A binder for this site on an anti-sigma factor antagonist from Actinoplanes has to satisfy two kinds of chemistry at once. Greasy leucine, valine and methionine side chains lie next to a run of positively charged arginines, so hydrophobic and polar groups must each land in the right place.

The target sequence: MNTYAVAQDDDLDALVVTPLADLDRDVAEEIRPALMSAAGAGRDVVVDLHAVHLIDSAGLGLLVRAHREAKRHGAQLSLAEPSRFVQTVLHTMRLDGVFSVVGSRSGPG

The 90-residue starting minibinder: QEFELKKNGIGYSDFLYFFDMIFGDDDMDDDDLEFAVERMLLAFLGKADKKDIKELKKAAKKAKKIKEKNEKEAKEYFLKEFEKILKRNQ

In silico complex, binder last:
């Protein structure tokens, strides 16, 4: 039973980290070693948020740290399929211009 | 006591969100902290002058030391320092 998955995507030439639960403190701490390792690998990273409906400050902090780590290694961290709520949090925290977003969802509502 | 700083509805709950993000991460380096306080200033003021970033970062570093002993005191100190910057920018 995993709270996240990590995969290589040869077409994107990227490492894909997929949280399988909402990004709260417990989930973020469980994912942190794998996400930070991926970010430090010198390759592009995609965080696939399709299964994430909510994110708290710990989860957001992790994404910011991973983004900055990837940038230090000349790579890009992108967010795939962020929910409407996650997009709202990013905008409120003035982070919507910081992350590259791919395949964002057209949320109901 | 309620923050009324922006027409976009940002207030005390957003301060707590930033506080928890900054002070829940013991591994922030100086550049990470500077980035975080810059985002905080942009969110509440719509701008982030270099003077304000430097001052808030200094306050955050001190608050992190206070947190080692008392998180409530750290929050109160950081809020007080942040409010000084907000008031100065009115």
């Amino acid at each position: 039973m995993n709270t996240y998955a990590v995969a290589q995507d040869d077409d994107l030439d990227a490492l894909v980290v997929t949280p399988l639960a909402d990004l709260d403190r417990d989930v973020a701490e469980e994912i942190r070693p794998a996400l930070m390792s991926a970010a430090g690998a010198g390759r592009d990273v995609v965080v696939d948020l399709h299964a994430v409906h909510l994110i708290d400050s710990a989860g957001l902090g992790l994404l910011v740290r991973a983004h900055r780590e990837a940038k230090r290694h000349g790579a890009q961290l992108s967010l795939a399929e962020p929910s409407r709520f996650v997009q709202t949090v990013l905008h409120t925290m003035r982070l919507d211009g910081v992350f590259s977003v791919v395949g964002s969802r057209s949320g109901p509502g | 006591q309620e923050f009324e700083l922006k027409k976009n509805g940002i207030g005390y709950s957003d301060f707590l969100y930033f506080f928890d993000m900054i002070f829940g991460d013991d591994d922030m380096d100086d550049d990470d902290l500077e980035f975080a306080v810059e985002r905080m200033l942009l969110a509440f003021l719509g701008k982030a002058d270099k003077k304000d970033i430097k001052e808030l970062k200094k306050a955050a570093k001190k608050a992190k030391k206070i947190k080692e002993k008392n998180e409530k005191e750290a929050k109160e100190y950081f809020l007080k320092e942040f409010e000084k910057i907000l008031k100065r920018n009115q």

The binder's first helix lay against target D56, S57, L60, G61, V89 and M93. An acidic loop and the start of the second helix faced target R65, R68 and R72, and that helix continued past target V64, R94, L95 and V98. Every complex here was modeled and every binding outcome predicted, with nothing measured.

Each mutant was compared with the template, meaning the best design up to that point. Swapped residues always belong to the binder.

## Mutant 1: Two amides and an isoleucine

In M21->N + R39->Q + G46->I, the old methionine had rested on target L60 and G61. R39 had hydrogen-bonded to the backbone of target R94 while lying along L95 and V98, and G46 had only grazed R94. The predicted effect on binding was unfavorable, and the mutant could not be placed reliably on the target. Putting a short polar amide against L60 may have been costly, though any of the swaps could have contributed.

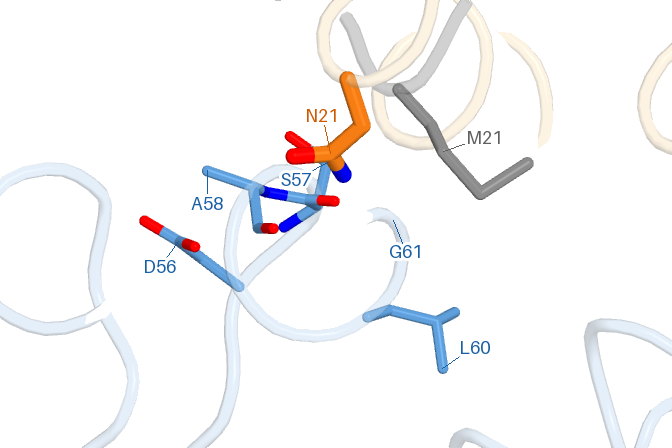
M21->N is laid onto the earlier design's pose near target S57, L60 and G61, with the old side chain gray, the new one orange and target residues blue. Only one of the repeated predictions is pictured each time, with dashes for its possible hydrogen bonds; the text counts only contacts that most of the models share.

## Mutant 2: Moving a tyrosine

Y17->M + R39->Y changed both helices. Y17 had hydrogen-bonded to the backbone of target I55, D56 and S57 and also touched L60, V89 and M93, while R39 bonded to the R94 backbone. The pair was predicted to make a looser binder, with no dependable pose. Perhaps the starting interface could not spare both sets of hydrogen bonds.

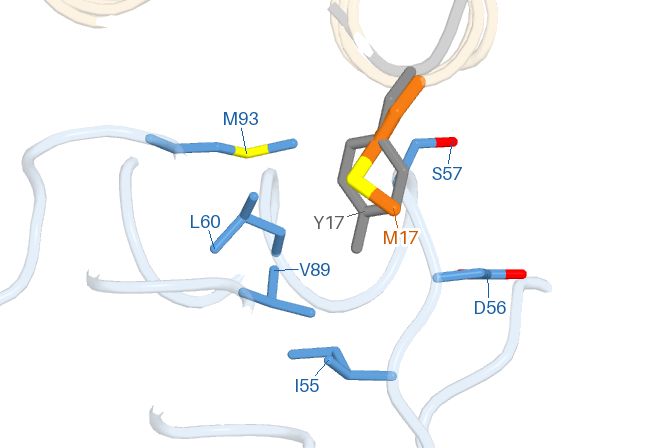
Y17->M is shown with target I55, D56, S57, L60, V89 and M93.

## Mutant 3: Along the second helix

D32->E + L42->N altered an aspartate salt-bridged to target R65 and R68, and a leucine that leaned on target R94 and bonded to it through the backbone. The computed call was that binding went down, and the pose was again uncertain. Glutamate preserves the charge, so its extra length or the loss of leucine's greasy surface may have been responsible.

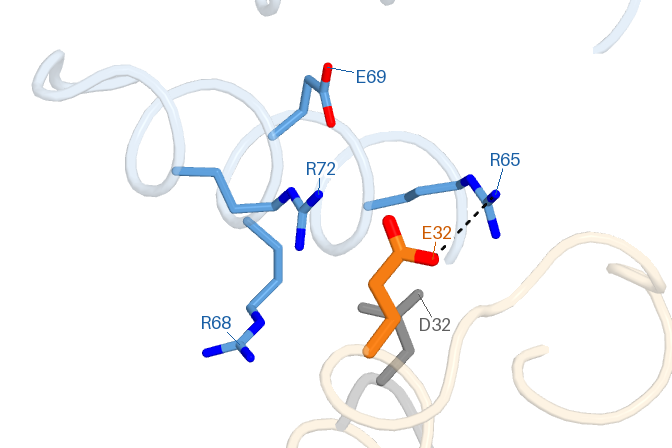
D32->E is shown with target R65, R68, E69 and R72.

## Mutant 4: Two valines

L5->V + D14->V replaced a loop leucine with no lasting target contact and an aspartate that just brushed target T92 and M93. The predicted effect was favorable, and this mutant became the template. V14 settled against T92, while V5 stayed out of the interface. Removing a charge from the edge of a hydrophobic patch is a plausible explanation, although the swaps were not tested separately.

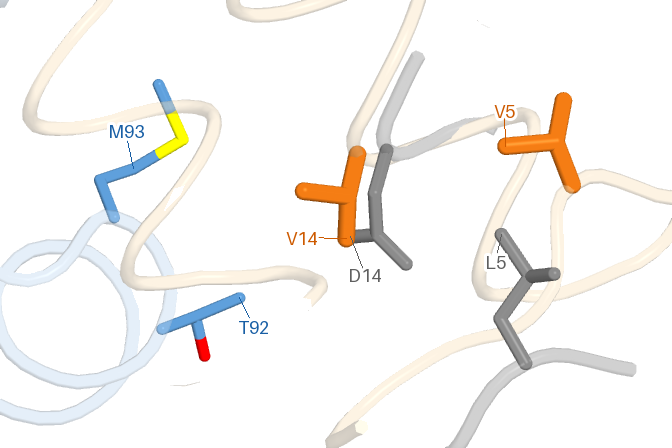
D14->V and L5->V are shown with target T92 and M93.

## Mutant 5: Tryptophans side by side

Next came G24->W + D25->W + F35->M. G24 had skimmed target R25, binder D25 had paired with target R65, and F35 had sat among target V64, R68, L95 and V98. The result was likely a looser binder than the template.

The tryptophans found plenty to touch: W24 met target R25, E29 and A58, and W25 met target R32, G61, L62 and R65. But position 25 lost its salt bridge, though binder D27 picked one up with R65. M35 kept only V64 and V98, and binder D31 lost its backbone bond to R68. Added surface apparently did not repay these losses.

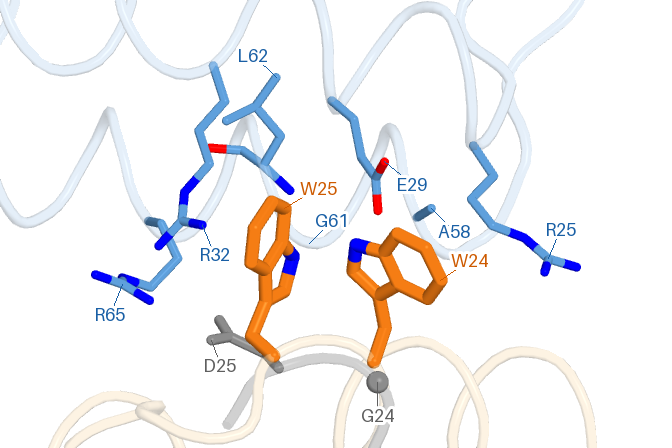
D25->W and G24->W are shown with target R25, E29, R32, A58, G61, L62 and R65.

## Mutant 6: Relocating an acid

F18->V + M21->E + D29->Q changed the residues that had met target M93, the L60 and G61 surface, and R72, respectively. Predicted binding was sharply down, and no trustworthy pose emerged. A carboxylate against L60 would be expensive to bury, but the mutant also gave up an aromatic ring and the charge that paired with R72.

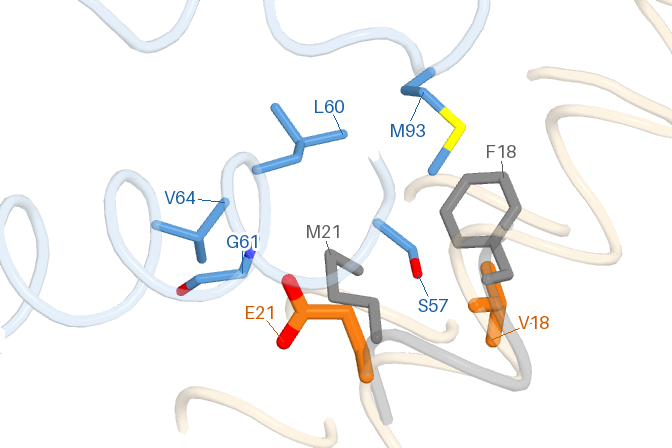
M21->E and F18->V are laid onto the earlier design's pose beside target S57, L60, G61, V64 and M93.

## Mutant 7: An amide and a larger ring

In the template for D32->N + F35->W, binder D32 formed salt bridges with target R65, R68 and R72, and F35 nestled between target V64, R68, L95 and V98. The modeled effect was strongly unfavorable, leaving the placement unresolved. Asparagine cannot offset the arginines' charge, and tryptophan may have been too bulky for the phenylalanine's spot.

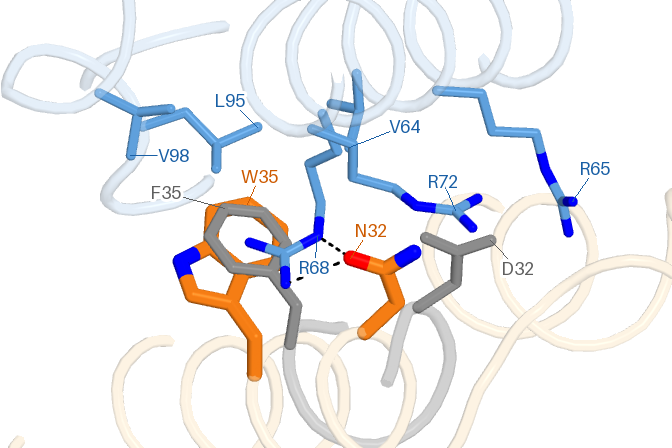
F35->W and D32->N are shown with target V64, R65, R68, R72, L95 and V98.

## Mutant 8: One arginine in, one out

E2->R + R39->L changed a glutamate with no regular target partner and the arginine that reached target R94, L95 and V98. The mutant was expected to bind much more loosely and had no convincing pose. Since position 2 lay outside the interface, suspicion falls on leucine, which may have lacked the reach needed at 39.

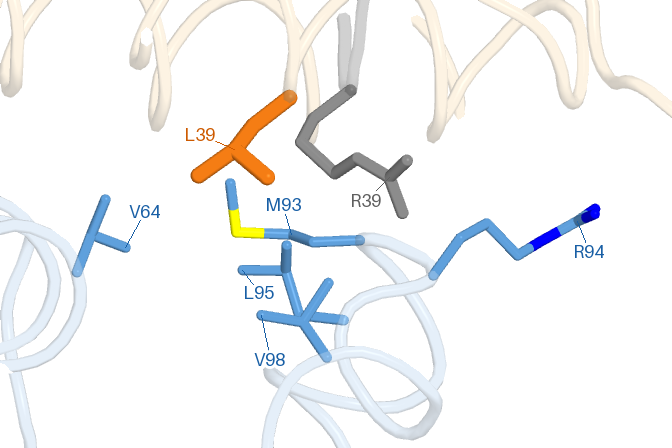
R39->L is shown with target V64, M93, R94, L95 and V98.

## Mutant 9: Aromatics on both helices

Before F18->Y + A36->F, F18 lay against target M93 and A36 made no consistent contact. The prediction put binding up, and both swaps entered the template. Y18 kept the M93 contact and added a hydrogen bond to its backbone, while F36 reached target V64.

The neighbors shifted too. Binder I10 met T92, V14 moved from T92 to M93, and A43 met R94, while F35 left L95 and L42 no longer leaned on R94. The new bond and the extra hydrophobic cover could both have helped.

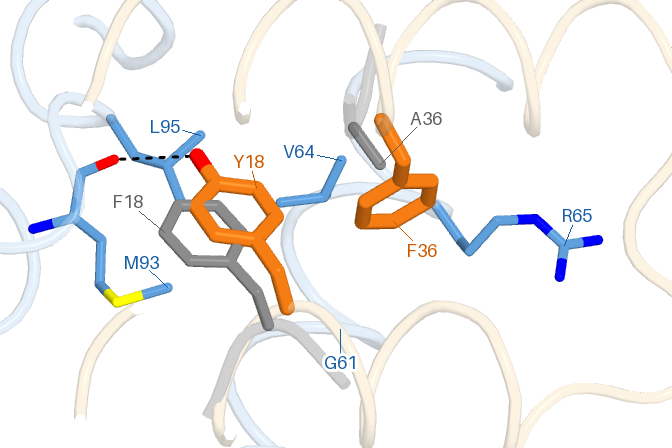
F18->Y and A36->F are shown with target G61, V64, R65, M93 and L95.

## Mutant 10: An alanine and a glutamate

Y17->A + A43->E replaced the tyrosine that now bonded to the target I55 backbone and covered D56, S57, L60 and M93, along with the alanine beside target R94. The predicted effect was severely unfavorable. E43 did form a salt bridge with R94, but A17 touched only M93, and binder I10 lost T92. An exposed ion pair probably could not compensate for the gap left at 17.

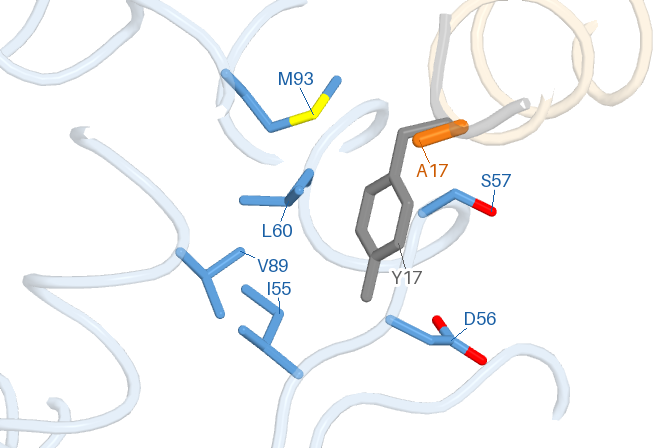
Y17->A is shown with target I55, D56, S57, L60, V89 and M93.

## Mutant 11: A familiar pair in a new setting

Y17->M + R39->Y returned, again removing the hydrogen bonds to the backbone of target I55 and R94. This time the modeled binder was neither clearly tighter nor looser, and the template stayed. M17 touched target D56, S57 and M93, and Y39 covered L95 and V98, though binder A43 lost R94. The swaps adopted since mutant 2 may have steadied the interface enough to make those bonds dispensable.

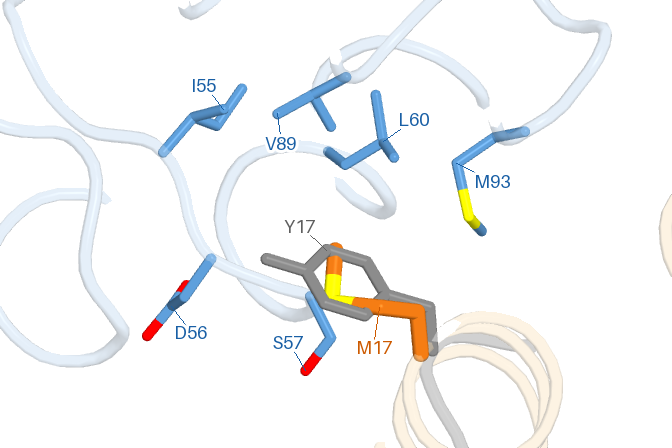
Y17->M is shown among target I55, D56, S57, L60, V89 and M93.

## Mutant 12: Adding a charge reversal

Y17->M + R39->Y + K72->E took the same two interface residues and added a lysine in the binder's fourth helix that had no stable target contact. Computed binding was about flat, so nothing was kept. M17 met target S57 and M93, Y39 again met L95 and V98, and E72 found no partner. Comparison with mutant 11 suggests that the charge reversal mattered little.

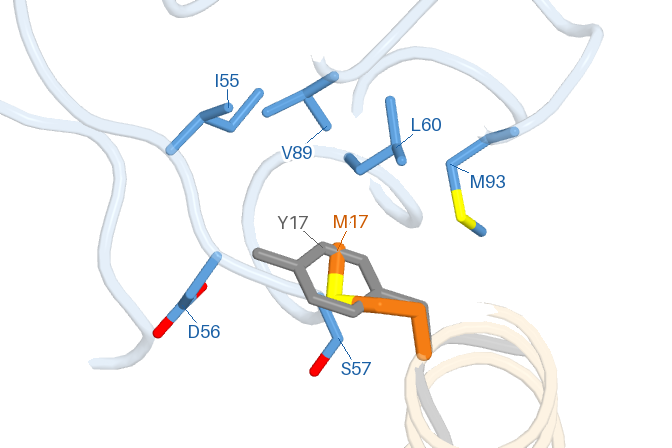
Y17->M is shown beside target I55, D56, S57, L60, V89 and M93.

## Mutant 13: Smaller side chains at 36 and 39

F36->D + R39->V removed the ring on target V64 and the arginine contacting target R94 and L95. The predicted effect was very unfavorable, and the model offered no firm placement. Aspartate is a poor partner for V64, and valine may have been too short to reach L95.

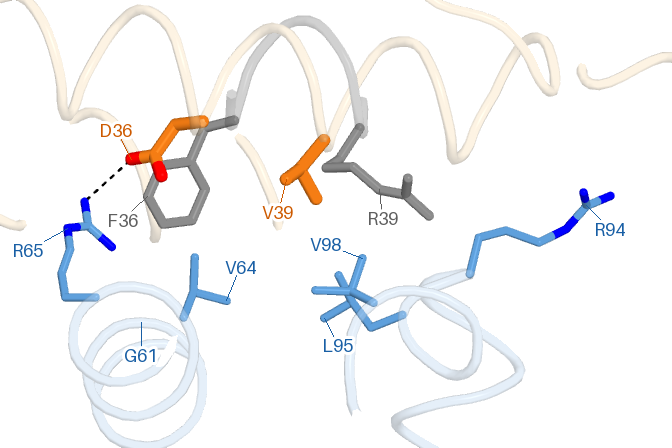
R39->V and F36->D are shown with target G61, V64, R65, R94, L95 and V98.

## Mutant 14: The loop and the second helix

In M28->L + L33->I + R39->Y, M28 had made only glancing contact with target R65, L33 had no persistent contact, and R39 still met target R94 and L95. The combination likely made a tighter binder and became the template.

L28 lay against R65, Y39 spanned L95 and V98, and I33 remained outside the interface. Binder D32 eased off R65 while keeping its salt bridge, and A43 left R94. Leucine may have suited the hydrocarbon stem of R65, and a ring the greasy pair, but neither can take sole credit.

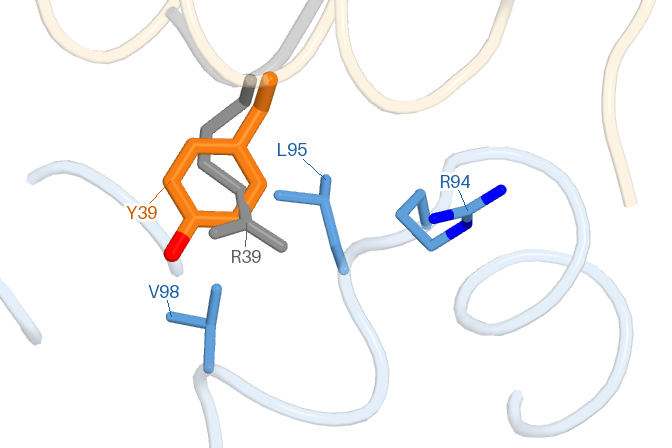
R39->Y is shown with target R94, L95 and V98.

## Mutant 15: Two isoleucines

Y17->I + M21->I changed the tyrosine spanning target I55, D56, S57, L60 and M93, and the methionine on target S57, L60 and G61. The call for predicted binding was roughly flat, and the template stood. I17 retained S57 and M93, and I21 retained S57 and G61. Both lost L60, and binder D20 lost its hydrogen bond to S57, while D25 drew closer to R65. Staying hydrophobic and moderately large seems to have been enough.

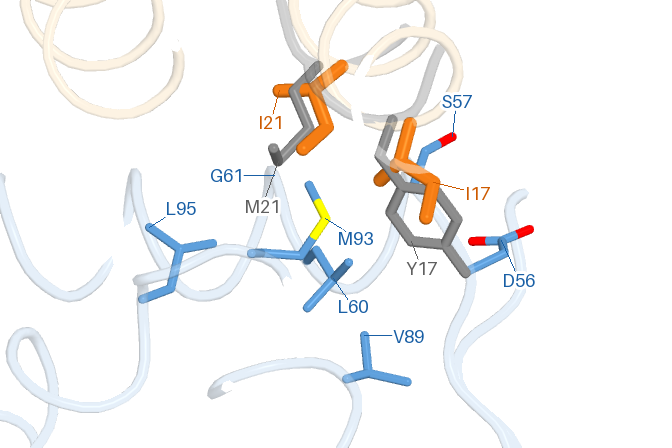
Y17->I and M21->I are shown with target D56, S57, L60, G61, V89, M93 and L95.

## Mutant 16: Methionine with different partners

K7->R + Y17->M + F44->V combined the tyrosine that bonded to target I55 and covered the nearby surface with two residues lacking sustained target contacts. The predicted effect was favorable, and all three swaps were carried forward. M17 touched target D56, S57 and M93, and binder A43 gained M93, while D20 lost its bond to S57. R7 and V44 stayed clear of the target. These contacts do not readily explain the gain.

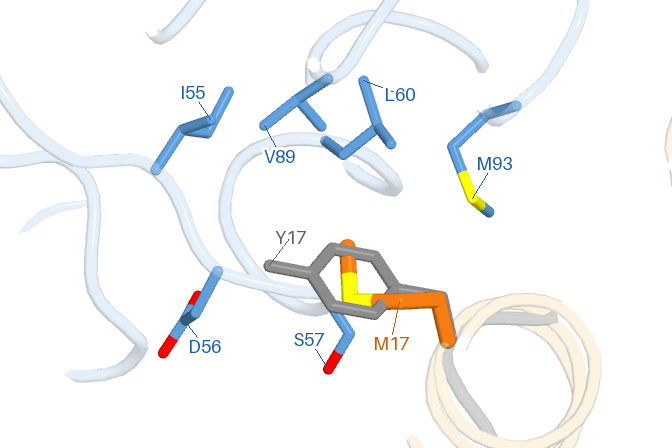
Y17->M is shown against target I55, D56, S57, L60, V89 and M93.

## Mutant 17: The fourth helix

E71->Y + K75->L replaced two charged residues, neither in regular contact with the target. The mutant was expected to bind about as tightly as the template and was not adopted. The new side chains also missed the target, which probably explains why so little changed.

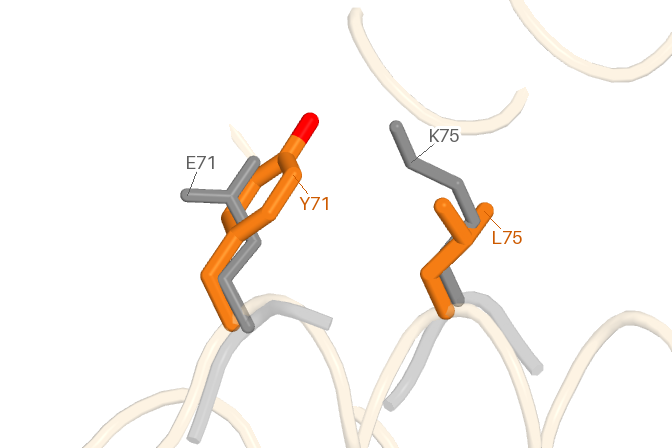
E71->Y and K75->L are shown with no target residue close enough to draw.

## What this target wants

The best design was mutant 16, which also carried the swaps from mutants 4, 9 and 14. It was predicted to bind far better than the start, with a confidently modeled interface.

Its sequence: QEFEVKRNGIGYSVFLMYFDMIFGDDDLDDDDIEFFVEYMLLAVLGKADKKDIKELKKAAKKAKKIKEKNEKEAKEYFLKEFEKILKRNQ

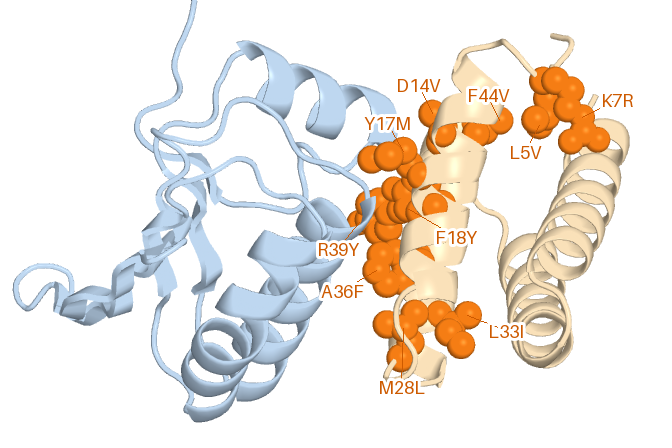
The final complex has the target in pale blue, the binder in pale orange and the side chains that differ from the start as orange spheres.

On the binder's first helix, the predictions favored hydrophobic cover: I10 on target T92, V14 on M93, and Y18 both touching M93 and bonding to its backbone. Position 17 accepted tyrosine or, in later templates, methionine or isoleucine. Position 21, over target S57 and G61, accepted methionine or isoleucine.

Facing the target's arginines, they favored keeping binder D25, D29 and especially D32, with L28 alongside target R65. On the second helix they favored aromatics, with F35 and F36 on target V64 and Y39 across L95 and V98, while binder D31 and L42 supplied backbone hydrogen bonds to R68 and R94.

The predictions argued against alanine at 17, polar side chains at 21, aspartate at 36, glutamine, leucine or valine at 39, and replacing D32 or F35. Each warning comes from swaps made in combination, so it is provisional. The favored binder kept its acids by the arginines and its substantial hydrophobic side chains on the greasy surface next door.